The target is an acyl-CoA thioesterase from Haloarculaceae, possibly a single domain of the full protein.

Target sequence: MPYESTWTIYAGDTDYSGRIYTPVVIDYVIRTLADFRTSVGFPDRRFETGPVVPPARHIDIEYLGAIRVDDELTIALTPTVGSTSVTHAFTGTVDGTVVVDGELTVVFIDTETEEPVPVPEDLVPALRSIAADAPET

The binder is a 74-residue minibinder, starting from: GRIRLEVDIEIERDDDGRWSVELEARLHFRSPDFSYDASMRYRFRDLDPPELFSALFNVPDLIRLFLRLFFRFR

Predicted structure:
Amino acid sequence: MPYESTWTIYAGDTDYSGRIYTPVVIDYVIRTLADFRTSVGFPDRRFETGPVVPPARHIDIEYLGAIRVDDELTIALTPTVGSTSVTHAFTGTVDGTVVVDGELTVVFIDTETEEPVPVPEDLVPALRSIAADAPET
Amino acid sequence: GRIRLEVDIEIERDDDGRWSVELEARLHFRSPDFSYDASMRYRFRDLDPPELFSALFNVPDLIRLFLRLFFRFR
């Protein structure tokens, strides 16, 4: 079962025509990922002092439909766990219609050596519980 | 260290006369002991001319966000 968060689109998220600024969609995806990690014991403050941080490596997003003020945008995340990276496939829906999809890849880096390191062991079970090939619950 | 940023924008007209935009940005960071790559790809489909114009106006903000995300997480 994917992890989901729902966001109300406010006027501050939109341009003069009432359409979402497209960078805002990426920000909501990042916030949804942060919400998931917080829910499983990895809030952003846990990474602030190191030694391991998960910077973004790759973002691929396809805008498929209009998103407007007052829409309820639901972002769903489905991770694939690699050795040192996690790729989060995401979809964004408004009223059940997919309006955006893509993927976000993060790589876990040791802040002192600046080299990739394994995905934290205590994060892996949580990621696999919502992974693409996880049993439905 | 050294930073290289590549930005590519492709604009195509579809079979039914509507437009598509693809923005790619790639960031290559290199230091004596480490290299790190990051990328972004943003794709718009089925745009009419006003929508195409809007998508292109967002490009600088998309690039700025990409750079912010890379440097925020180191």
């Amino acid at each position: 079962m994917p992890y989901e968060s729902t966001w109300t689109i406010y006027a501050g998220d939109t341009d003069y025509s009432g359409r979402i600024y497209t960078p805002v969609v990426i920000d909501y995806v990042i916030r949804t990922l942060a919400d998931f990690r917080t829910s499983v014991g990895f809030p952003d403050r846990r990474f602030e002092t190191g030694p391991v941080v998960p910077p973004a490596r790759h973002i691929d997003i396809e805008y498929l439909g209009a998103i407007r003020v007052d829409d309820e945008l639901t972002i769903a995340l489905t991770p694939t766990v690699g050795s040192t990276s996690v790729t989060h496939a995401f979809t964004g829906t408004v009223d059940g219609t997919v309006v955006v999809d893509g993927e976000l890849t993060v790589v876990f880096i040791d802040t002192e050596t600046e080299e990739p390191v394994p995905v934290p062991e205590d994060l892996v079970p949580a990621l696999r519980s919502i992974a693409a090939d996880a049993p439905e619950t | 260290g050294r930073i290289r940023l590549e930005v590519d924008i492709e604009i195509e007209r579809d079979d039914d006369g509507r437009w598509s935009v693809e923005l790619e940005a790639r960031l290559h960071f290199r230091s004596p002991d480490f290299s790190y790559d990051a990328s972004m790809r943003y794709r718009f489909r089925d745009l009419d001319p006003p929508e195409l114009f809007s998508a292109l106006f967002n490009v600088p903000d998309l690039i700025r966000l990409f750079l912010r995300l890379f440097f925020r997480f180191r």

The site combines an exposed strand edge, target R57 to Y63, with a neighboring helical surface carrying target T22, P23, I26 and I30. The binder's third strand pairs with that edge through backbone hydrogen bonds, while its helix lies against the helical surface. All structures and outcomes here are computed predictions, and no binding has been measured. Each variant is built on and compared with the baseline, the best design up to that point.

## Variant 1

Binder R41→M, in the third strand, is predicted to weaken binding and is dropped. The arginine makes backbone hydrogen bonds with target I59 and I61 and a salt bridge with target D60. With methionine, the binder has no reliably predicted placement. Losing the positive charge beside D60 is a plausible cause.

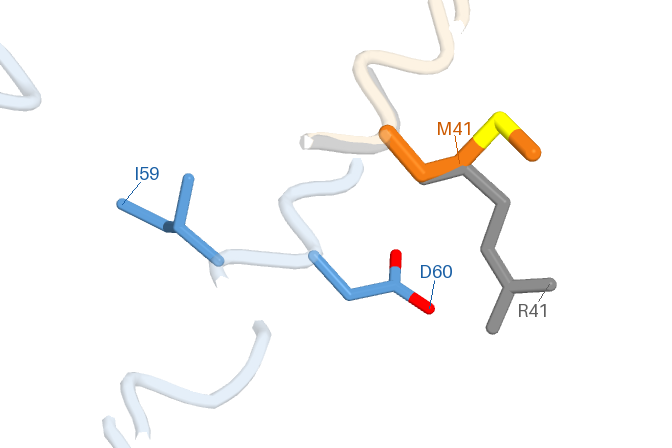
R41→M beside target I59 and D60, with the old side chain gray, the new one orange and target residues blue. These views use one predicted model apiece and draw its polar contacts as dashes; only those that persist from model to model count as bonds in the text.

## Variant 2

Binder D61→N, in the helix, is expected to hurt, so the aspartate stays. It only grazes target P23, yet its neutral counterpart leaves the complex without a dependable pose. So light a contact does not explain the result.

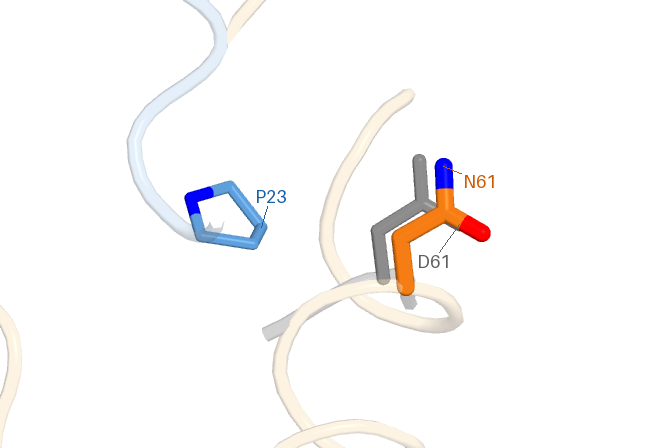
D61→N near target P23.

## Variant 3

With F57→R + L62→F in the binder's helix, predicted affinity increases, and both edits enter the baseline. Binder position 57 has no stable target contact either way. Binder L62 rests on target T22 and P23, and phenylalanine also reaches target I26 and Y63. The larger ring probably fills this mostly nonpolar patch better, though the edits are not tested separately. Elsewhere, binder R68 gains a salt bridge with target D27, while binder L65 loses contact with target P23.

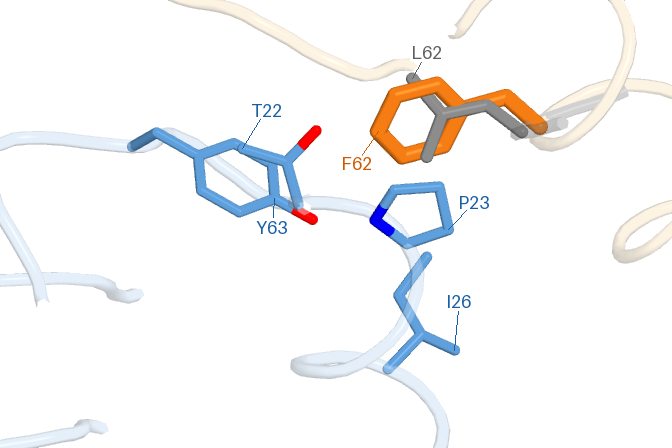
L62→F among target T22, P23, I26 and Y63.

## Variant 4

The binder loop edits D33→K + F73→Y are predicted to strengthen binding and are kept. Neither residue at 33 holds a lasting contact with the target. Tyrosine 73 preserves the phenylalanine's packing on target V53 and P54 and extends it to P55. Aromatic rings generally sit well against prolines, but the charge reversal at 33 could also contribute.

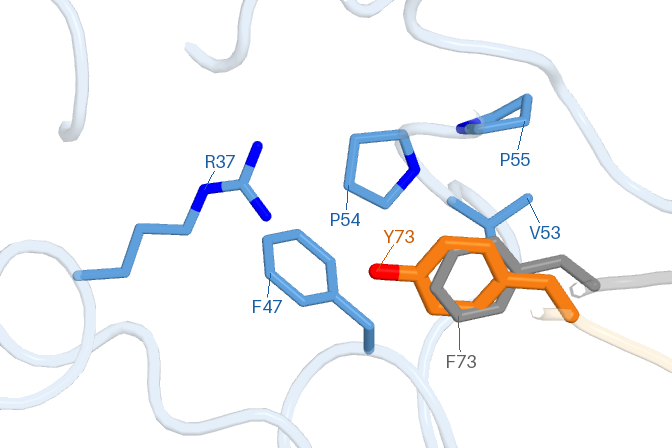
F73→Y with target R37, F47, V53, P54 and P55.

## Variant 5

Binder S31→T + M40→L + F44→Q + F70→A is expected to help and becomes the baseline. T31 brushes target E114, which the serine did not steadily reach, and L40 takes over the methionine's packing on target I59. Q44 keeps contact with target Y63 but gives up T22. In the helix, F70 has no steady contact in the outgoing baseline, whereas A70 hydrogen-bonds through its backbone to target R57. A smaller side chain may let the helix end approach more closely, but no single edit can take the credit.

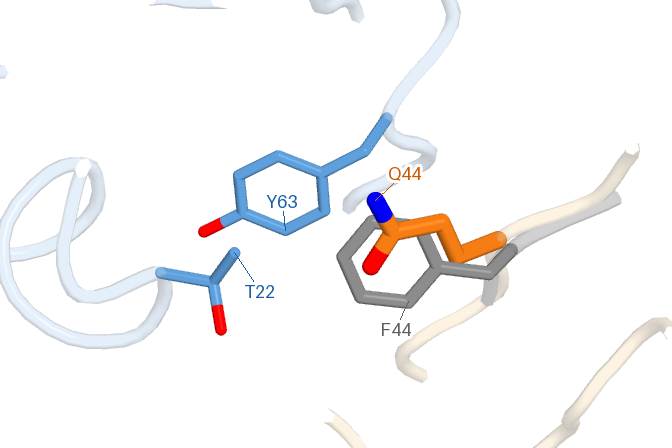
F44→Q beside target T22 and Y63.

## Variant 6

Binder H28→R leaves predicted affinity about the same and is not adopted. This position in the second strand makes no steady target contact with either side chain, which fits the neutral outcome.

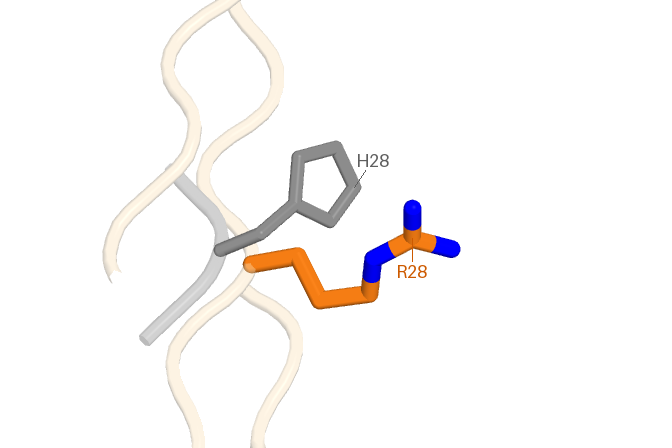
H28→R, with no target residue close enough to draw.

## Variant 7

Predicted affinity decreases with binder A70→G, and alanine is retained. The backbone hydrogen bond to target R57 disappears, leaving a faint contact with target A56. Glycine has the same backbone bonding groups, so the likely problem is that its flexibility loosens the end of the helix.

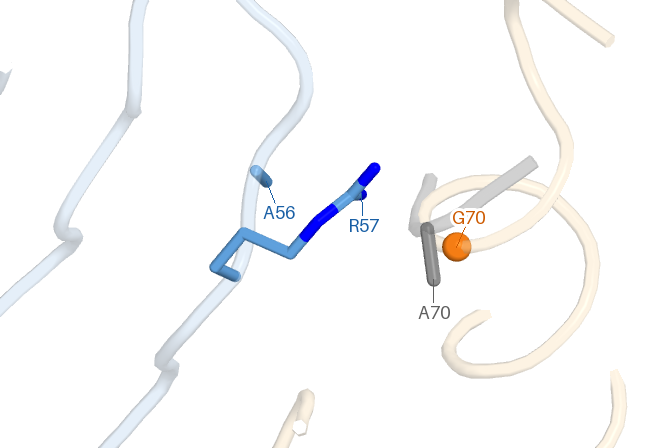
A70→G near target A56 and R57.

## Variant 8

Binder F34→L + Y36→R + A38→T + Y73→V is predicted to weaken binding greatly and is discarded. L34 sits more firmly on target E114, and T38 packs on target R57 as alanine did. R36 trades a light touch on target R57 for equally light ones on P55 and I109. V73 loses the tyrosine's packing across target V53, P54 and P55, only skimming F47 and V53. Binder R43 also loses its salt bridge with target D60. The missing ring and the added positive charge near target R57 are both suspects.

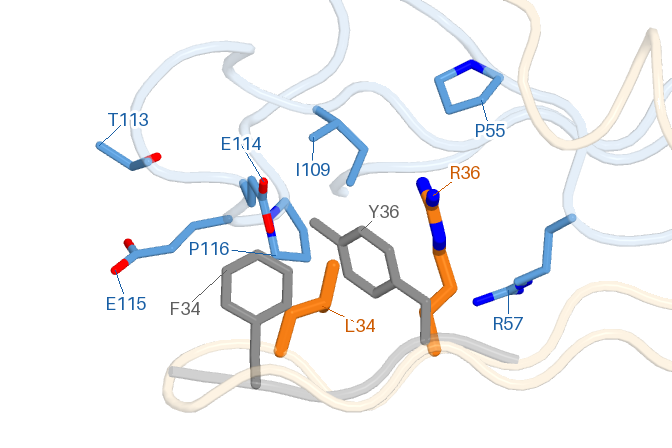
Y36→R and F34→L with target P55, R57, I109 and T113 to P116.

## Variant 9

Binder R41→G + D61→E + F62→L + L65→I is expected to hurt, and the baseline stands. G41 preserves the strand pairing but has no side chain to lay against target D60. In this baseline, binder D61 hydrogen-bonds to and packs on target Y21, while glutamate meets target P23 instead. Leucine 62 keeps only target P23 from the phenylalanine's broad patch. I65 adds target P23 to its contact with I26, which apparently cannot offset the losses.

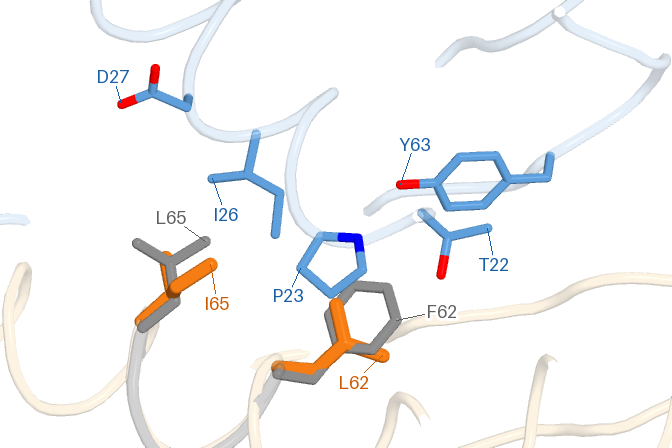
F62→L and L65→I with target T22, P23, I26, D27 and Y63.

## Variant 10

For binder Y36→R + S39→G + A70→S + Y73→H, predicted affinity decreases, so none is kept. R36 makes only glancing contacts, with target P55, A56 and I109. G39 still pairs with the target strand but lacks the serine's hydrogen bond to target H58. S70 loses the bond to target R57, H73 merely brushes target V53, and the salt bridge from binder R72 to target D44 goes too. Any of these could contribute.

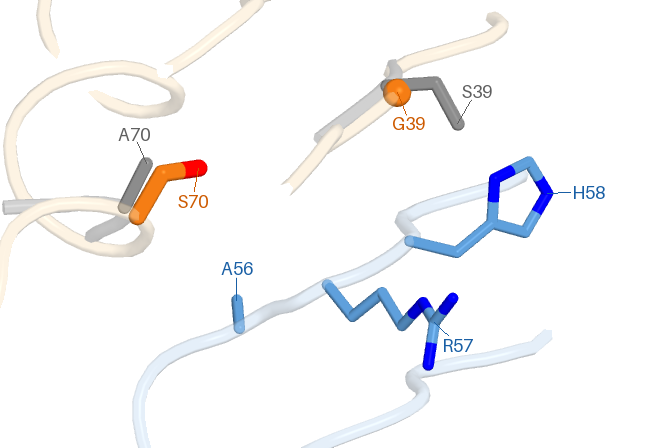
S39→G and A70→S near target A56, R57 and H58.

## Variant 11

Binder F34→Y, at the start of the third strand, makes little difference to predicted binding and is set aside. The phenylalanine grazes target E114, while tyrosine packs on both E114 and E115. Extra contact with these acidic residues seems to be worth little.

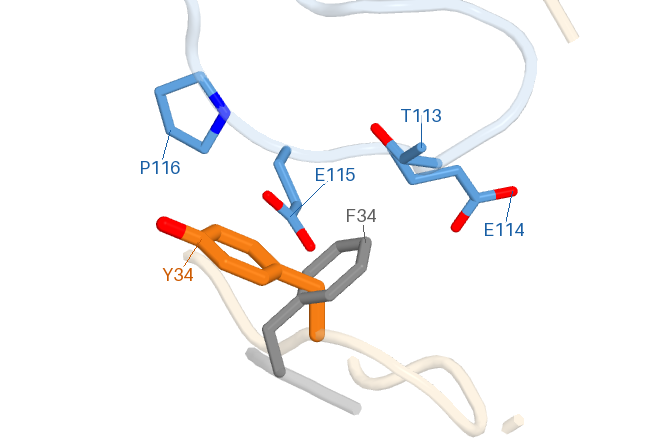
F34→Y beside target T113, E114, E115 and P116.

## Variant 12

Predicted affinity is essentially unchanged by binder F34→G, and phenylalanine remains. Glycine makes no steady target contact, but binder T31 now hydrogen-bonds to target E114 and binder K33 packs against it. Either these neighbors compensate or the ring contributes little to begin with.

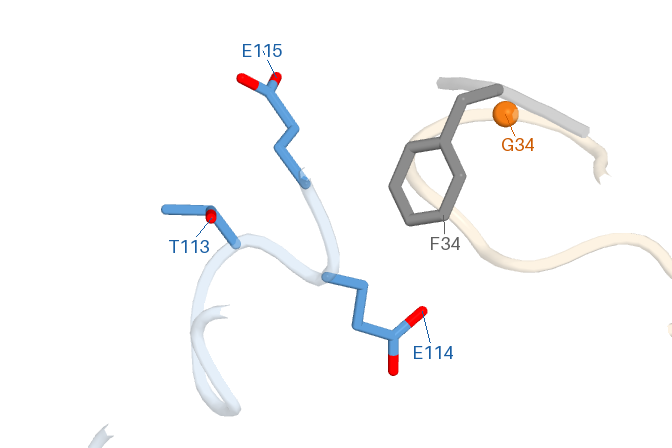
F34→G beside target T113, E114 and E115.

## Variant 13

Binder F62→M is expected neither to help nor to hurt, and is not carried forward. Methionine covers target T22, P23 and I26, missing only Y63. This suggests the position needs nonpolar reach more than an aromatic ring.

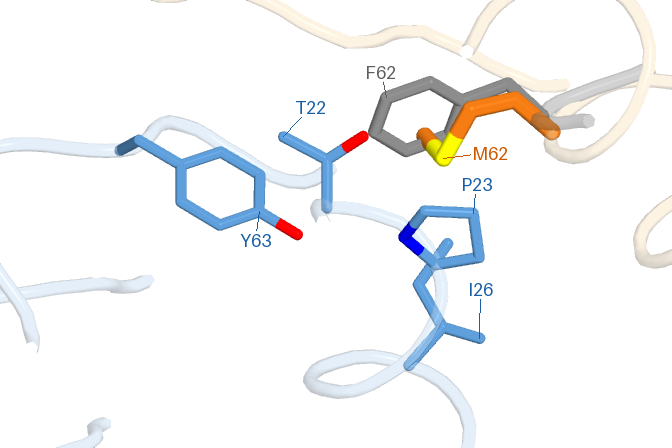
F62→M among target T22, P23, I26 and Y63.

## Variant 14

Binder Y36→K + F62→I is predicted to weaken binding and is dropped. K36 shifts from the tyrosine's slight contact with target R57 to slight ones with P55 and A56. I62 retains only target P23, losing T22, I26 and Y63, while binder Y73 gains target E48. The shorter reach at 62 fits the pattern seen with leucine, although the lysine may share the blame.

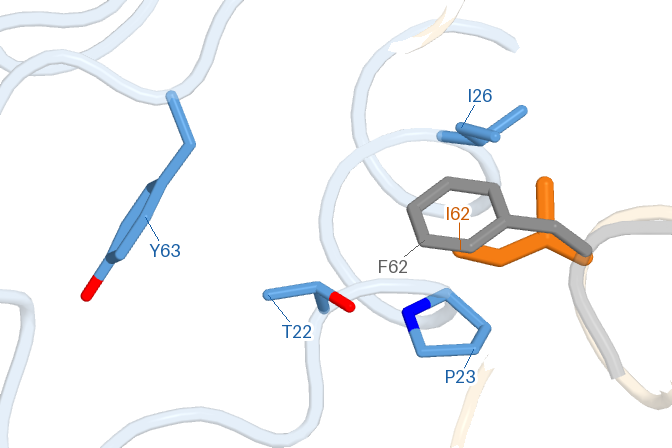
F62→I among target T22, P23, I26 and Y63.

## Variant 15

Binder Y36→M is predicted to strengthen binding and joins the baseline. Where tyrosine only skims target R57, methionine packs against it. A flexible, uncharged chain can probably lie along the arginine's hydrocarbon stem without the repulsion that lysine or arginine would face.

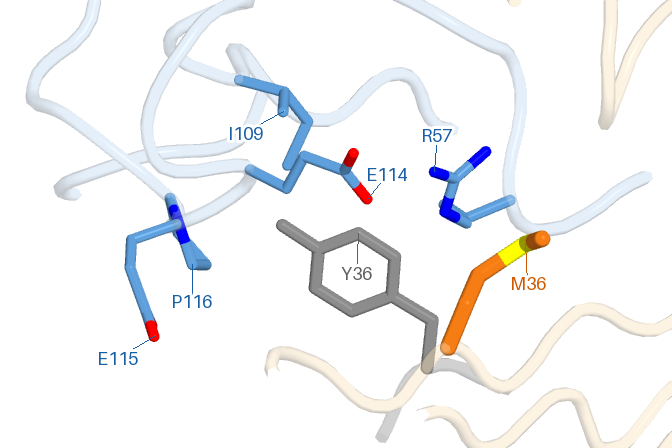
Y36→M with target R57, I109, E114, E115 and P116.

## Variant 16

Binder Q44→M + Y73→G is expected to hurt and is not kept. M44 adds target T22 to the glutamine's contact with Y63. Glycine at 73, however, abandons all of the tyrosine's packing on target F47, V53, P54 and P55. That loss is the likelier cause, despite new contacts from binder Y42 to target T22 and binder R72 to target P55.

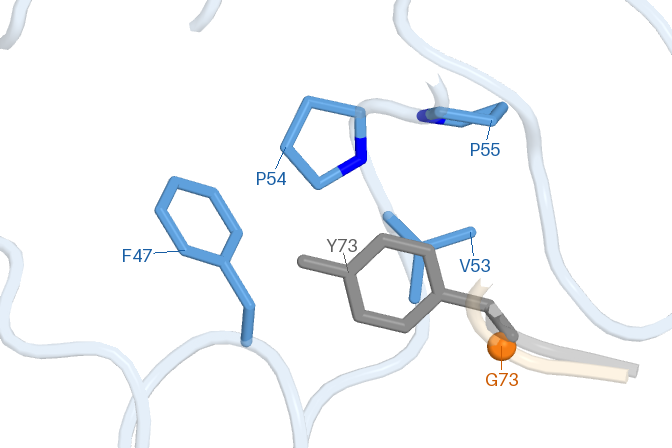
Y73→G beside target F47, V53, P54 and P55.

## Variant 17

Predicted affinity increases with binder Y42→V, which becomes part of the baseline. Both side chains pack on target I61 and Y63, so the contacts do not account for the gain. Valine's strong preference for strands may steady the pairing.

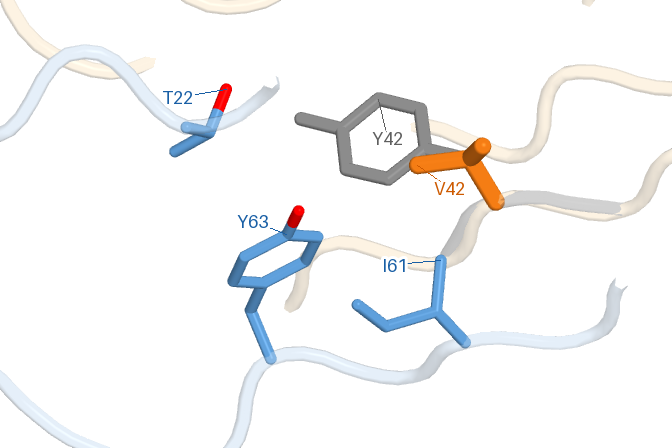
Y42→V with target T22, I61 and Y63.

## Variant 18

Binder R41→K has about the same predicted affinity as the baseline, and arginine stays. Lysine keeps the backbone bonds to target I59 and I61 and still packs on target D60, though without the salt bridge. Set beside the methionine result, this suggests that a positive charge here matters more than that particular bridge.

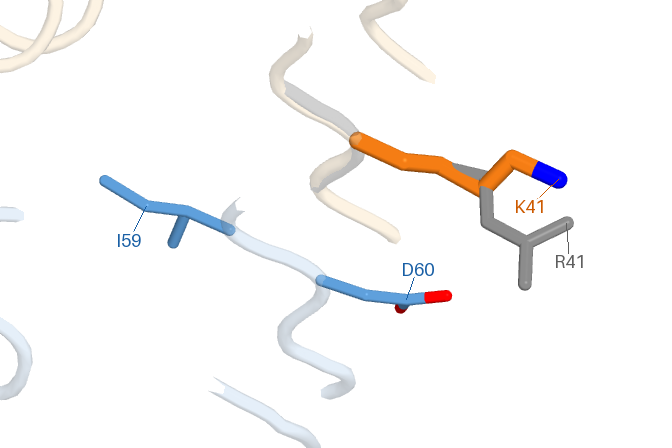
R41→K beside target I59 and D60.

## What the predictions favor

The best design overall is variant 17, which carries S31→T + D33→K + Y36→M + M40→L + Y42→V + F44→Q + F57→R + L62→F + F70→A + F73→Y. It is predicted to bind far more strongly than the starting design, with a confidently modelled interface.

Final sequence: GRIRLEVDIEIERDDDGRWSVELEARLHFRTPKFSMDASLRVRQRDLDPPELFSALRNVPDFIRLFLRLAFRYR

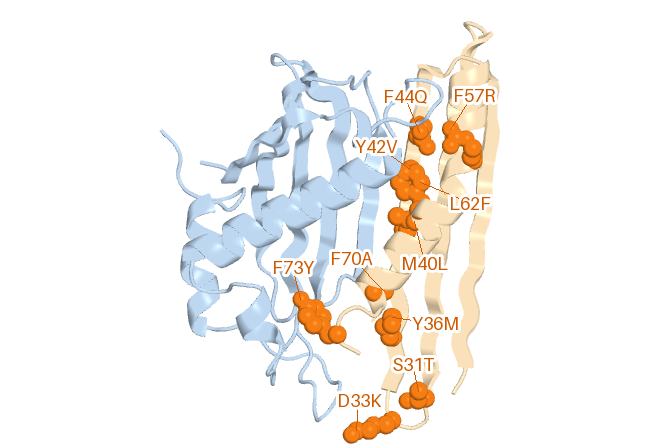
The final complex, with the target pale blue, the binder pale orange and side chains that differ from the start as orange spheres.

The predictions favor a binder strand paired with target R57 to Y63 through the backbones of binder positions 39, 41 and 43. Positive side chains at binder 41, 43 and 45 face target D60 and E62, and arginine or lysine serves at 41. Binder S39 supplies a hydrogen bond to target H58. Methionine at binder 36 suits target R57, and valine at binder 42 suits target I61 and Y63.

In the binder's helix, the preference is for phenylalanine or methionine at 62 to span target T22, P23 and I26, aspartate at 61 beside target Y21, and alanine at 70 beside target R57. Beyond the helix, a large aromatic at binder 73 covers target F47 and V53 to P55. Binder positions 28 and 34 tolerate the changes tried.

The single edits to avoid in the binder are methionine at 41, asparagine at 61 and glycine at 70. With less certainty, since they appear only alongside other edits, the predictions also disfavor positive charge at 36, leucine or isoleucine at 62, and smaller side chains at 73.